# Editing a minibinder against a TorD family chaperone

The target is a cytoplasmic chaperone TorD family protein from Desulfovibrionales.

Target sequence: MPDSHTGKRAEIADNETLAALRDFFAATGAADLRDAASRIAAATGSPLPAETDWTTAEYLFNRLFVGPAAVPAPPYASAYGDDESLLMGKPAQAARQAYRSMGLAVPRQGTIPDDHLAFELDAVLALRSLAEASPSSPAGPHAAFITDHMACWLPRFIQAVRANLPSGTAEGMPGPPEHTVCPVTLAVDTLAAWLDEETRSMAASSPHSQNTNSKEE

Starting binder sequence: PEISDKAREKAKELGIDYKDSKDEDGDPILIPLNSEGEPHENMYIKQTSPKEERLYNKKYRTVLEIFL

Backbone model:
């Protein structure tokens, strides 16, 4: 019974959800997508329709994230830097430097970029494993990786995905099919909820995170 | 190979309490203890080369390697 408390969002932030998100964005085919999305649905209590079309889900996944054409929502941090960051490759270097500074290393199998979302979610899981092994240690490296790196690019990634998903298109048509829920939407909404919860929690404890618009005092 | 004194000191620097144990092949490992002093069910520290010890988590099968 993972949630015996007062209804916190522990299910969205738990390690089962993060592992399934990692596996979703690392998927290499419809079977991988089905396995990962089903695990996300189970962990979050957000069921997918039984008649979900996994061939269509794979097509959408490849169109959004993989190619072969220019993808509208590349799932790696270096695609979302500002002009100076893009010119210097800073987000990929930042991820690699952060891994190294936390005692983590990417394996030499360089089939995907080091700053790919799947690697960054894996890093969060690795850091949580280290924190579980170190019950008295501070959560600083885990929080900094999320706040100082992932939060700098994931909102733009999420926005790019949402801008390129079908929205209800029922202009003049009676109700869209009940199969408008798709595995990509589930994964991206779950990722967004996780990031929002982590960012909210950290902003409450971090005075340097000044997102204020009207506090000029 | 025996878990090195250097790796034990690094674990202490990271705040990892542990107990000595052996894996199924009889090789030495350290098992991290949780906040209640109980062994973690899925984590262990093992030597992977003459100078490297790594922390493993069998449950999540992370791809990134955690070095000690």
């Amino acid at each position: 019974m993972p949630d015996s408390h007062t209804g916190k969002r522990a299910e969205i932030a738990d390690n089962e959800t993060l592992a399934a998100l990692r596996d979703f964005f690392a998927a290499t085919g419809a079977a991988d997508l089905r396995d990962a999305a089903s695990r996300i649905a189970a962990a979050t209590g957000s069921p997918l329709p039984a008649e979900t079309d996994w061939t269509t889900a794979e097509y959408l996944f490849n169109r959004l994230f993989v190619g072969p054409a220019a993808v509208p929502a590349p799932p790696y941090a270096s695609a979302y830097g500002d002009d100076e960051s893009l010119l210097m490759g800073k987000p990929a270097q930042a991820a690699r430097q952060a891994y190294r500074s936390m005692g983590l290393a990417v394996p030499r199998q360089g089939t995907i970029p080091d700053d790919h979302l799947a690697f960054e979610l894996d890093a969060v899981l690795a850091l949580r494993s280290l924190a579980e092994a170190s019950p008295s240690s501070p959560a600083g490296p885990h929080a900094a990786f999320i706040t100082d790196h992932m939060a700098c690019w994931l909102p733009r990634f999420i926005q790019a995905v949402r801008a390129n998903l079908p929205s209800g298109t029922a202009e003049g048509m009676p109700g869209p099919p009940e199969h408008t829920v798709c595995p990509v939407t589930l994964a991206v909404d779950t990722l967004a909820a996780w990031l929002d919860e982590e960012t909210r929690s950290m902003a409450a404890s971090s005075p340097h995170s000044q997102n204020t618009n009207s506090k000029e005092e | 190979p025996e878990i090195s004194d250097k790796a034990r000191e690094k674990a202490k620097e990271l705040g990892i309490d542990y107990k000595d144990s052996k894996d199924e092949d009889g090789d030495p490992i350290l098992i991290p203890l949780n906040s209640e002093g109980e062994p973690h069910e899925n984590m262990y520290i093992k030597q992977t080369s003459p100078k490297e010890e790594r922390l493993y988590n069998k449950k999540y099968r992370t791809v990134l390697e955690i070095f000690l």

Every structure and every binding effect described here is inferred by computation; none has been observed in an experiment.

## I16L

Should I expect I16L to leave binding to the target intact, or change it? Change it, and for the worse: the mutant is predicted to bind far less well than the starting design, which stays the best design so far.

I16 sits in a binder loop, where its side chain rests against the target's A133 and S134. With leucine there, the model no longer gives a placement that can be trusted, so there are no new contacts to compare. Isoleucine and leucine are equally greasy and equal in size but branch at different points, so the likeliest culprit is shape.

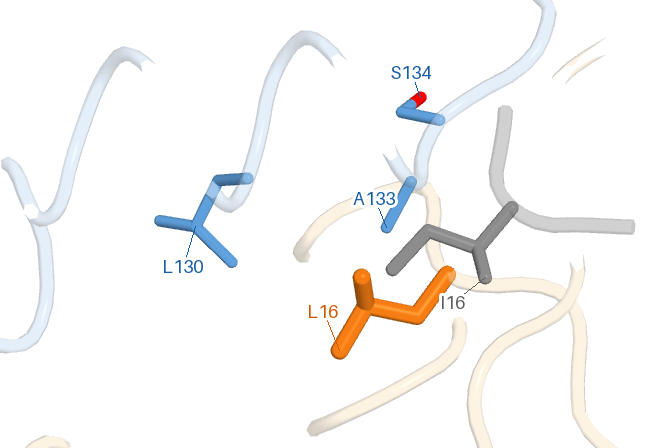
I16L beside the target's L130, A133 and S134, with the old side chain in gray, the new one in orange and the target's residues in blue. Each close-up shows one of several predicted models, with close polar atoms joined by dashes; a bond that most other predictions lack is treated as absent in the text.

## S35R

Would S35R hurt how this binder sticks to the target? No, it should help: binding is predicted to be better, and the mutant becomes the best design so far, so R35 is carried forward.

Position 35 is in a binder loop, next to the target's P135. Serine touches that proline, and so does arginine; the list of contacts is the same before and after. What differs is reach. Arginine's long side chain may cover more of the proline than serine's short one can, though the contacts alone don't prove it.

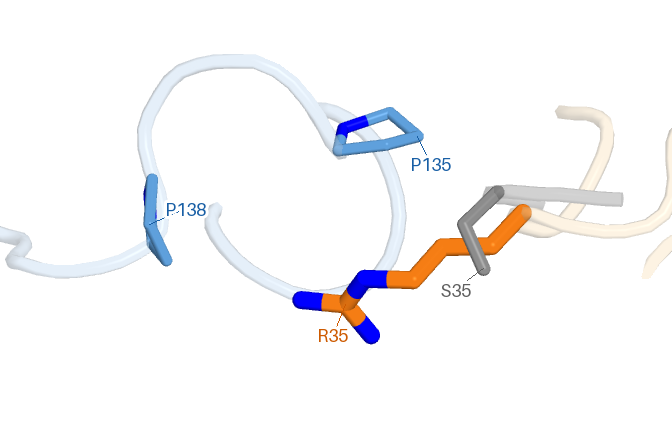
S35R beside the target's P135 and P138.

## G15Y and T62R

Would the variant with both G15Y and T62R outcompete the best design so far for the target? Plausibly it would lose, and by a wide margin in the prediction. Neither edit is kept.

Both positions are in binder loops, but they meet different parts of the target. G15 only grazes A133, S134, P135 and S136, while T62 nestles against D122, L125 and A126. The mutant's modelled placement is too uncertain to show what replaces those contacts. Each edit swaps a small residue for a much larger one, so crowding is a fair suspicion, but this pair can't say which edit does the damage.

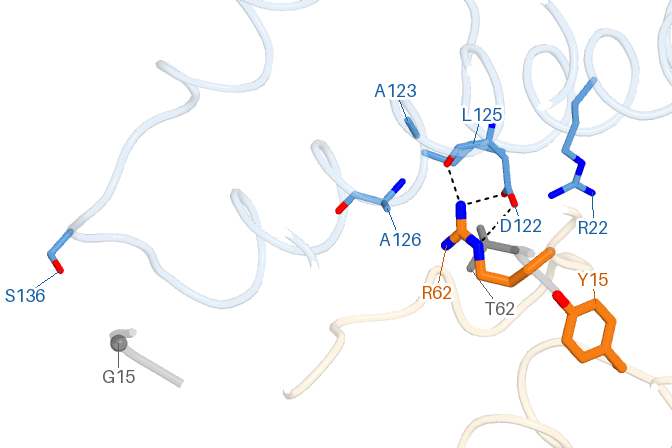
G15Y and T62R, with the target's R22, D122, A123, L125, A126 and S136.

## N57T

I'd be much obliged if you could tell me whether N57T improves the affinity of this binder for the target. It doesn't: predicted affinity drops sharply, and N57 stays.

N57 lies on a binder strand and makes a hydrogen bond to the target's S129. Threonine is also polar, so you might hope it would stand in. But the model offers no dependable placement for the mutant, and the bond can't be shown to survive. Threonine's side chain is shorter and lacks asparagine's amide group, which probably makes it a poor substitute partner for that serine.

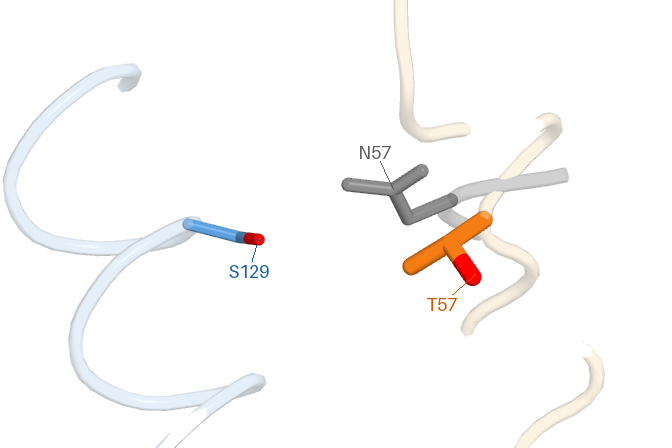
N57T beside the target's S129.

## I16L, on the design with R35

Does I16L undermine what the best design so far already does well against the target? Yes, it's predicted to undermine it badly, so I16 remains.

This is the same edit as before, now made with R35 in place. I16 still lies against the target's A133 and S134, and swapping in leucine again leaves the model without a reliable arrangement. The arginine at 35 doesn't rescue it. The same inference holds: with greasiness and size matched, the different branching probably matters.

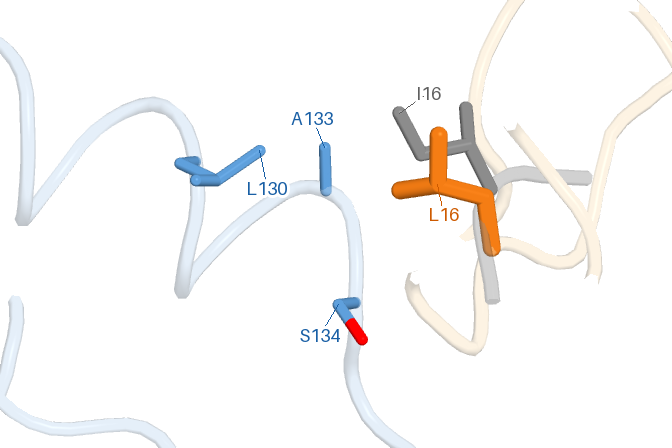
I16L in the design carrying R35, with the target's L130, A133 and S134.

## R61D

In which direction does R61D push binding? Nowhere, by prediction: the mutant comes out about level with the best design so far, which is left as it was.

That may seem odd, since the edit turns a positive side chain into a negative one. But R61, in a binder loop, has only slight contact with the target's R22 and D122, and D61 has only slight contact with R22. A side chain that leans so little on the target probably has little binding to lose, whatever its charge.

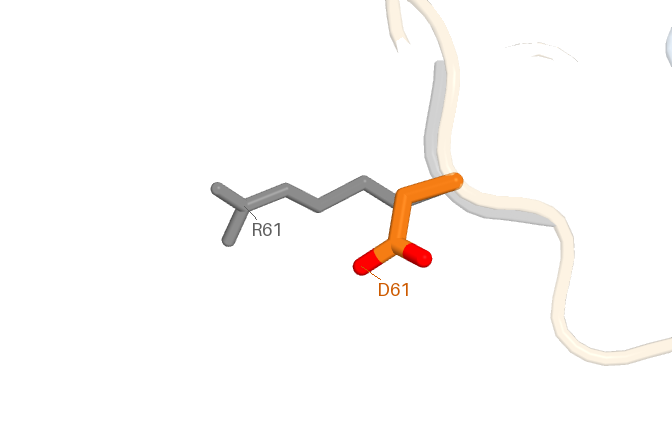
R61D on the binder, where no target residue is close enough to be drawn.

## Y60W and F67R

Should I expect Y60W together with F67R to leave binding to the target intact, or change it? Change it, for the worse, and the predicted loss is large. Both edits are dropped.

Y60 sits in a binder loop against the target's N15 and E16, and its backbone hydrogen-bonds to R22. F67, further along, pairs backbone to backbone with G103 and also touches A105. No trustworthy placement emerges for the double mutant, so the fate of these contacts is unknown. Tryptophan is aromatic like tyrosine, but bulkier and without the hydroxyl, so it may fit less well. Still, the loss belongs to the pair until something separates them.

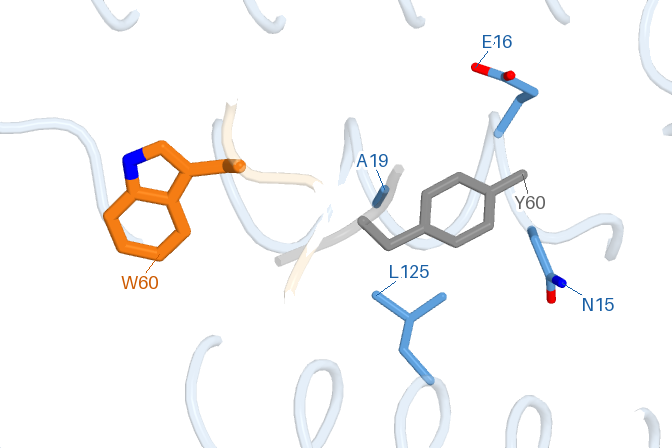
Y60W laid onto the earlier design's pose, with the target's N15, E16, A19 and L125.

## M43I and F67R

Would M43I and F67R hurt how this binder sticks to the target? No, together they should help: the mutant is predicted to bind better and becomes the best design so far, carrying I43 and R67 forward.

M43, on a binder strand, touches the target's S129, E132 and A133; I43 keeps the first two and loses A133. R67 holds on to everything F67 had, both the backbone pairing with G103 and the contact with A105. Elsewhere, the binder's R54 now reaches A105 and Y60 gains a hydrogen bond to E16, while I66 lets go of A126.

The gain can't be assigned to either edit. But F67R is clearly tolerated in this company, perhaps because much of that position's hold comes from backbone, which a new side chain need not disturb. That shifts suspicion for the previous loss toward Y60W, without settling it.

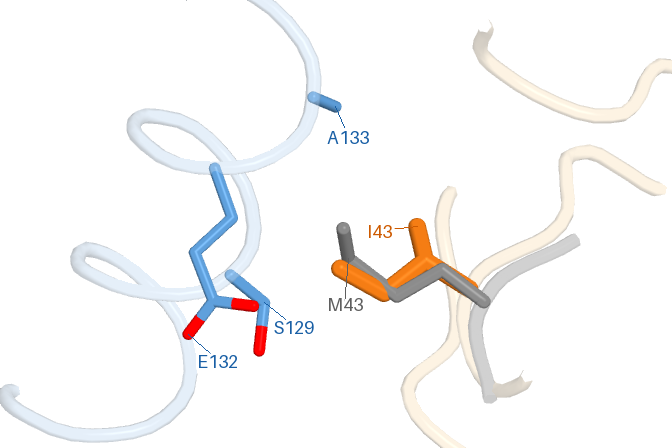
M43I beside the target's S129, E132 and A133.

## I66E

Would the I66E variant outcompete the best design so far for the target? Plausibly not; it's predicted to lose heavily, and I66 stays.

I66 is a loop residue of the binder, pressed against two greasy target residues, L104 and L130. Glutamate brings a negative charge to that spot, and the model can't settle the mutant into a believable position. The likely reason is simple: a charged group gives up favorable contact with water when it is pushed against leucines, and gets nothing back from them.

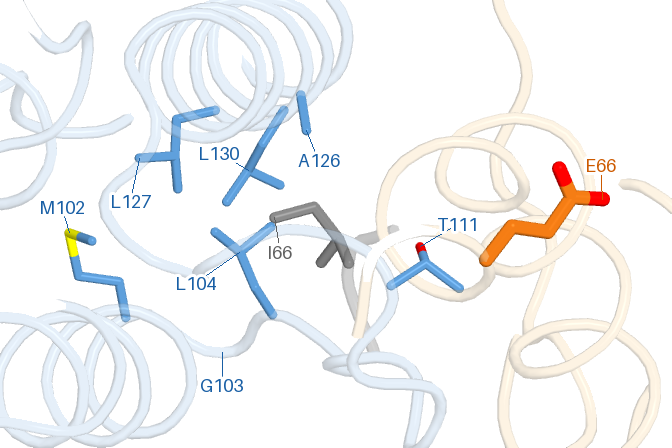
I66E laid onto the earlier design's pose, with the target's M102, G103, L104, T111, A126, L127 and L130.

## R35F and I66V

I'd be much obliged if you could tell me whether R35F plus I66V improves the affinity of this binder for the target. No, predicted affinity falls a long way, and both residues stay as they were.

R35 lies against the target's P135, and I66 against L104 and L130. With both changed, the modelled placement isn't reliable enough to read. Valine is as greasy in kind as isoleucine but one carbon smaller, so it may fill the space between the leucines less fully. Phenylalanine, for its part, gives up arginine's charge. Either could matter, and nothing here tells them apart.

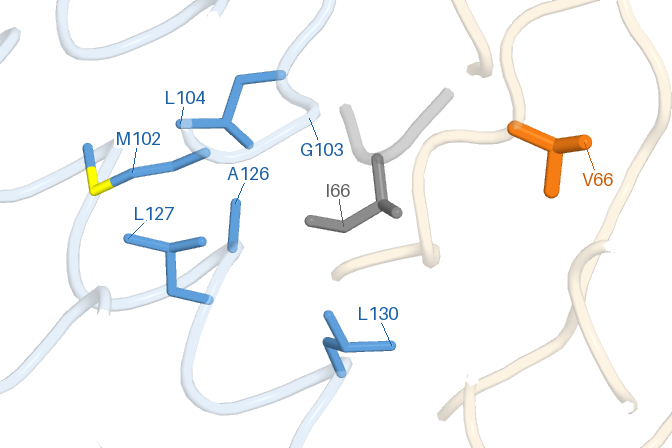
I66V laid onto the earlier design's pose, with the target's M102, G103, L104, A126, L127 and L130.

## G15Y

Does G15Y, this time on its own, undermine what the best design so far already does well against the target? Yes, severely, according to the prediction. G15 is kept.

The glycine has only light contact with the target's A133, S134, P135 and S136, and the mutant has no dependable placement to set beside it. Glycine has no side chain to speak of, while tyrosine has a large ring, so there is probably no room for it so close to the target. This also sheds light on the earlier pair: G15Y is enough to cause a large predicted loss without help, which leaves T62R's own effect unknown.

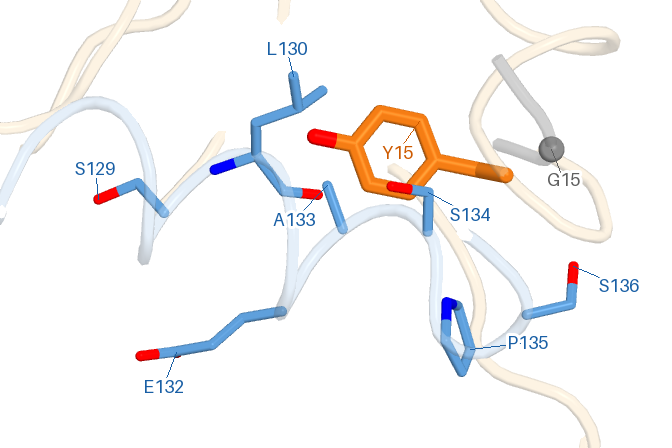
G15Y laid onto the earlier design's pose, with the target's S129, L130, E132, A133, S134, P135 and S136.

## P32I

In which direction does P32I push binding? Downward, plainly though not drastically, in the prediction. The proline stays.

P32 is on a binder strand and touches the target's A133. I32 touches A133 too, so the contacts don't explain the drop. One possibility lies within the binder itself: proline's ring makes the backbone stiffer, and isoleucine gives that stiffness up.

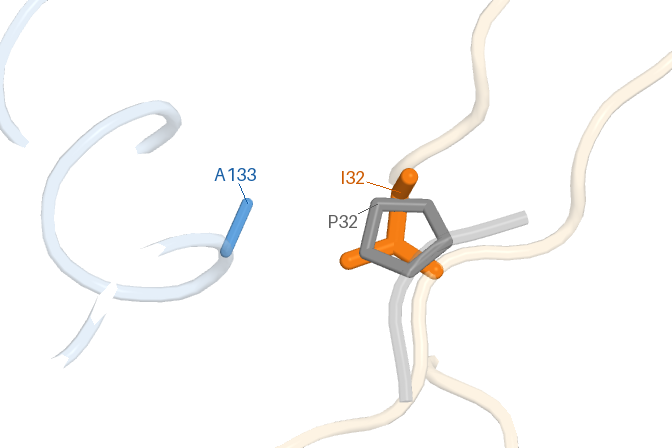
P32I beside the target's A133.

## L14S

Should I expect L14S to leave binding to the target intact, or change it? Change it, for the worse, with a large predicted loss. L14 remains.

L14 is in the binder's first helix, and in the best design so far it has only faint contact with the target's L130, S134 and S137. Serine leaves the model without a placement worth trusting. The edit trades a greasy side chain for a small polar one, which probably suits a neighbor like L130 less well. Even so, such light contact hardly accounts for so large a drop.

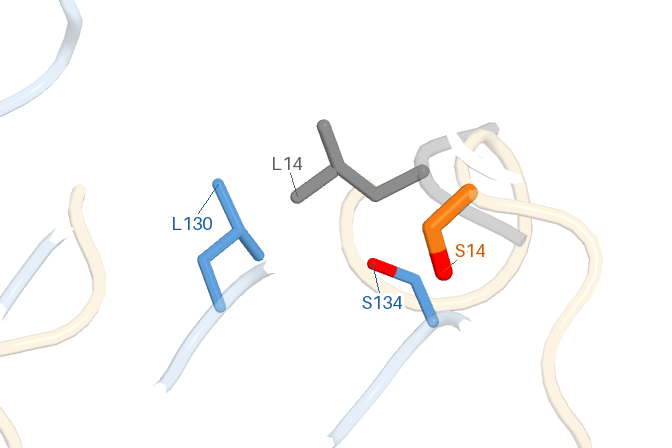
L14S laid onto the earlier design's pose, with the target's L130 and S134.

## Y60D and T62Q

Would Y60D and T62Q hurt how this binder sticks to the target? Yes, the pair is predicted to hurt it a great deal, and neither goes forward.

By now Y60 is doing a lot: it lies against the target's N15, E16 and A19, hydrogen-bonds to E16, and bonds to R22 through its backbone. T62 sits against D122, L125 and A126. The mutant yields no placement firm enough to compare. Aspartate would put a negative charge near E16, which is also negative, so repulsion is a sensible guess. What T62Q contributes can't be told.

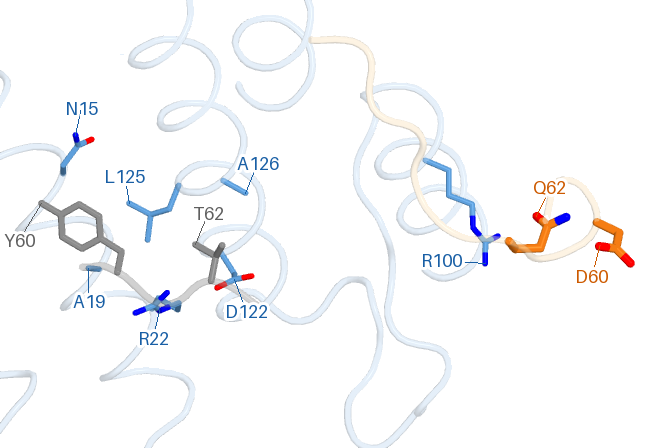
Y60D and T62Q laid onto the earlier design's pose, with the target's N15, A19, R22, R100, D122, L125 and A126.

## L64R

Would the L64R variant outcompete the best design so far for the target? No, plausibly it would lose, and badly. L64 is retained.

This loop leucine of the binder is surrounded by the target's Y99, L104, V106, F119 and A123, and its backbone hydrogen-bonds to D122. Once arginine replaces it, the model finds no convincing arrangement. Most of those neighbors are greasy or aromatic, so a long, charged side chain is probably unwelcome among them.

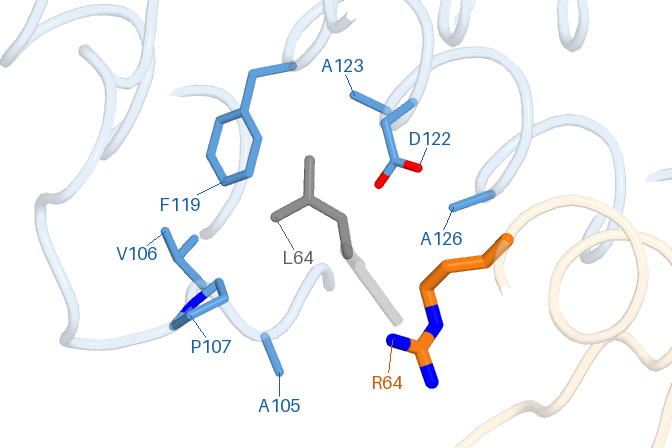
L64R laid onto the earlier design's pose, with the target's A105, V106, P107, F119, D122, A123 and A126.

## E52D

I'd be much obliged if you could tell me whether E52D improves the affinity of this binder for the target. It does not; predicted affinity drops steeply, so E52 stays.

This one is a puzzle. The charge is unchanged, and aspartate is just one carbon shorter. E52, on a binder strand, has only marginal contact with the target's A105, and the mutant has no reliable placement to inspect. The contacts don't explain a loss this large.

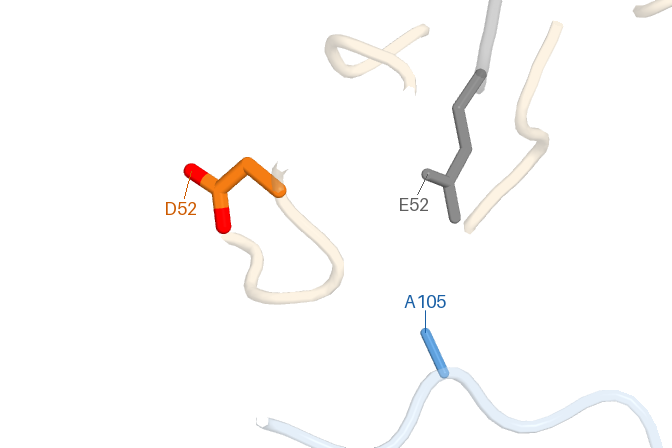
E52D laid onto the earlier design's pose, with the target's A105.

## L64F

Does L64F undermine what the best design so far already does well against the target? Yes, and by a large margin in the prediction, so the leucine stays.

Look at the contacts, though, and you might have guessed otherwise. F64 keeps every target neighbor L64 had, adds P107 and D122, and retains the backbone hydrogen bond to D122. The binder's I66 even gains A126. More contacts, then, but a worse prediction. Phenylalanine is bulkier than leucine, so the extra touching may reflect crowding rather than a better fit; the contact list can't confirm it.

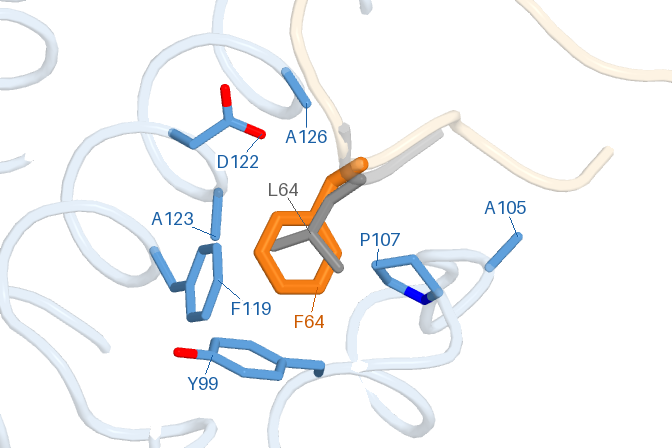
L64F beside the target's Y99, A105, P107, F119, D122, A123 and A126.

## I43L

In which direction does I43L push binding? Upward: the mutant is predicted to bind better, and it becomes the best design so far, with L43 in place of I43.

I43 touches the target's S129 and E132. L43 keeps both and recovers A133, the contact that methionine once made. Nearby, the binder's L55 also reaches A133, and I66 gains A126 and L127. One thing is lost, the salt bridge between the binder's K59 and the target's E16. The added greasy contact probably outweighs that lost charge pairing.

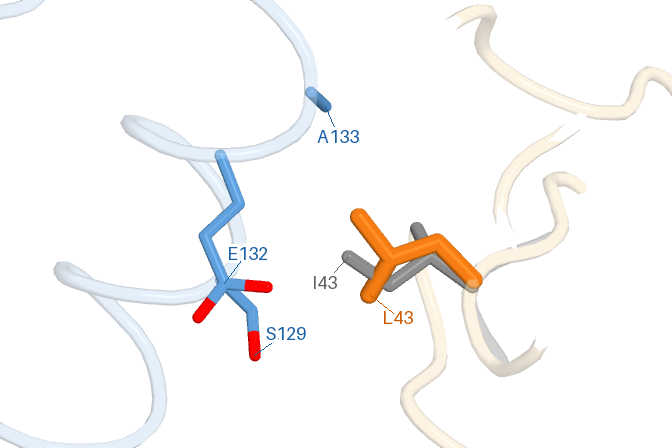
I43L beside the target's S129, E132 and A133.

## The best design overall

The last mutant is the best overall. It differs from the start by S35R, M43L (reached by way of isoleucine) and F67R, and is predicted to bind far better than the starting design.

Final binder sequence: PEISDKAREKAKELGIDYKDSKDEDGDPILIPLNREGEPHENLYIKQTSPKEERLYNKKYRTVLEIRL

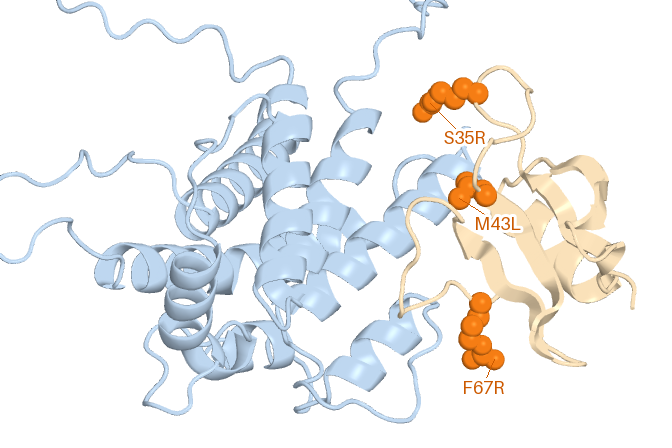
The whole final complex, with the target in pale blue, the binder in pale orange and the side chains that differ from the start as orange spheres.

## What this target wants from a binder

The predictions favor a greasy core, with leucine at binder position 64 among the target's Y99, L104, V106 and A123. Both a charged and a bulkier aromatic replacement lose heavily there. Isoleucine at 66 serves the neighboring patch of L104, A126, L127 and L130; glutamate fails, while valine was tried only alongside R35F, so its own effect is open. At 43, leucine is favored over isoleucine beside S129, E132 and A133.

Close to A133 and S134, shape seems to count. The predictions favor isoleucine at 16 over leucine, glycine at 15 over tyrosine, and proline at 32 over isoleucine. Leucine at 14 and glutamate at 52 are also best kept, though their contacts don't fully say why.

Polar partners matter at particular spots. Asparagine at 57 suits S129, and threonine doesn't replace it. Tyrosine at 60 combines broad contact with a hydrogen bond to E16; tryptophan and aspartate appeared only in losing pairs, so the case against each is suggestive. Threonine at 62 is in the same position, since its replacements were never tested alone.

Arginine is favored over serine at 35, next to P135, and is accepted at 67, where the backbone pairs with G103. Position 61 seems free to vary, at least between arginine and aspartate. Above all, avoid putting charge into the greasy pocket or bulk where the fit is already close, and don't take a longer list of contacts as a promise of stronger predicted binding.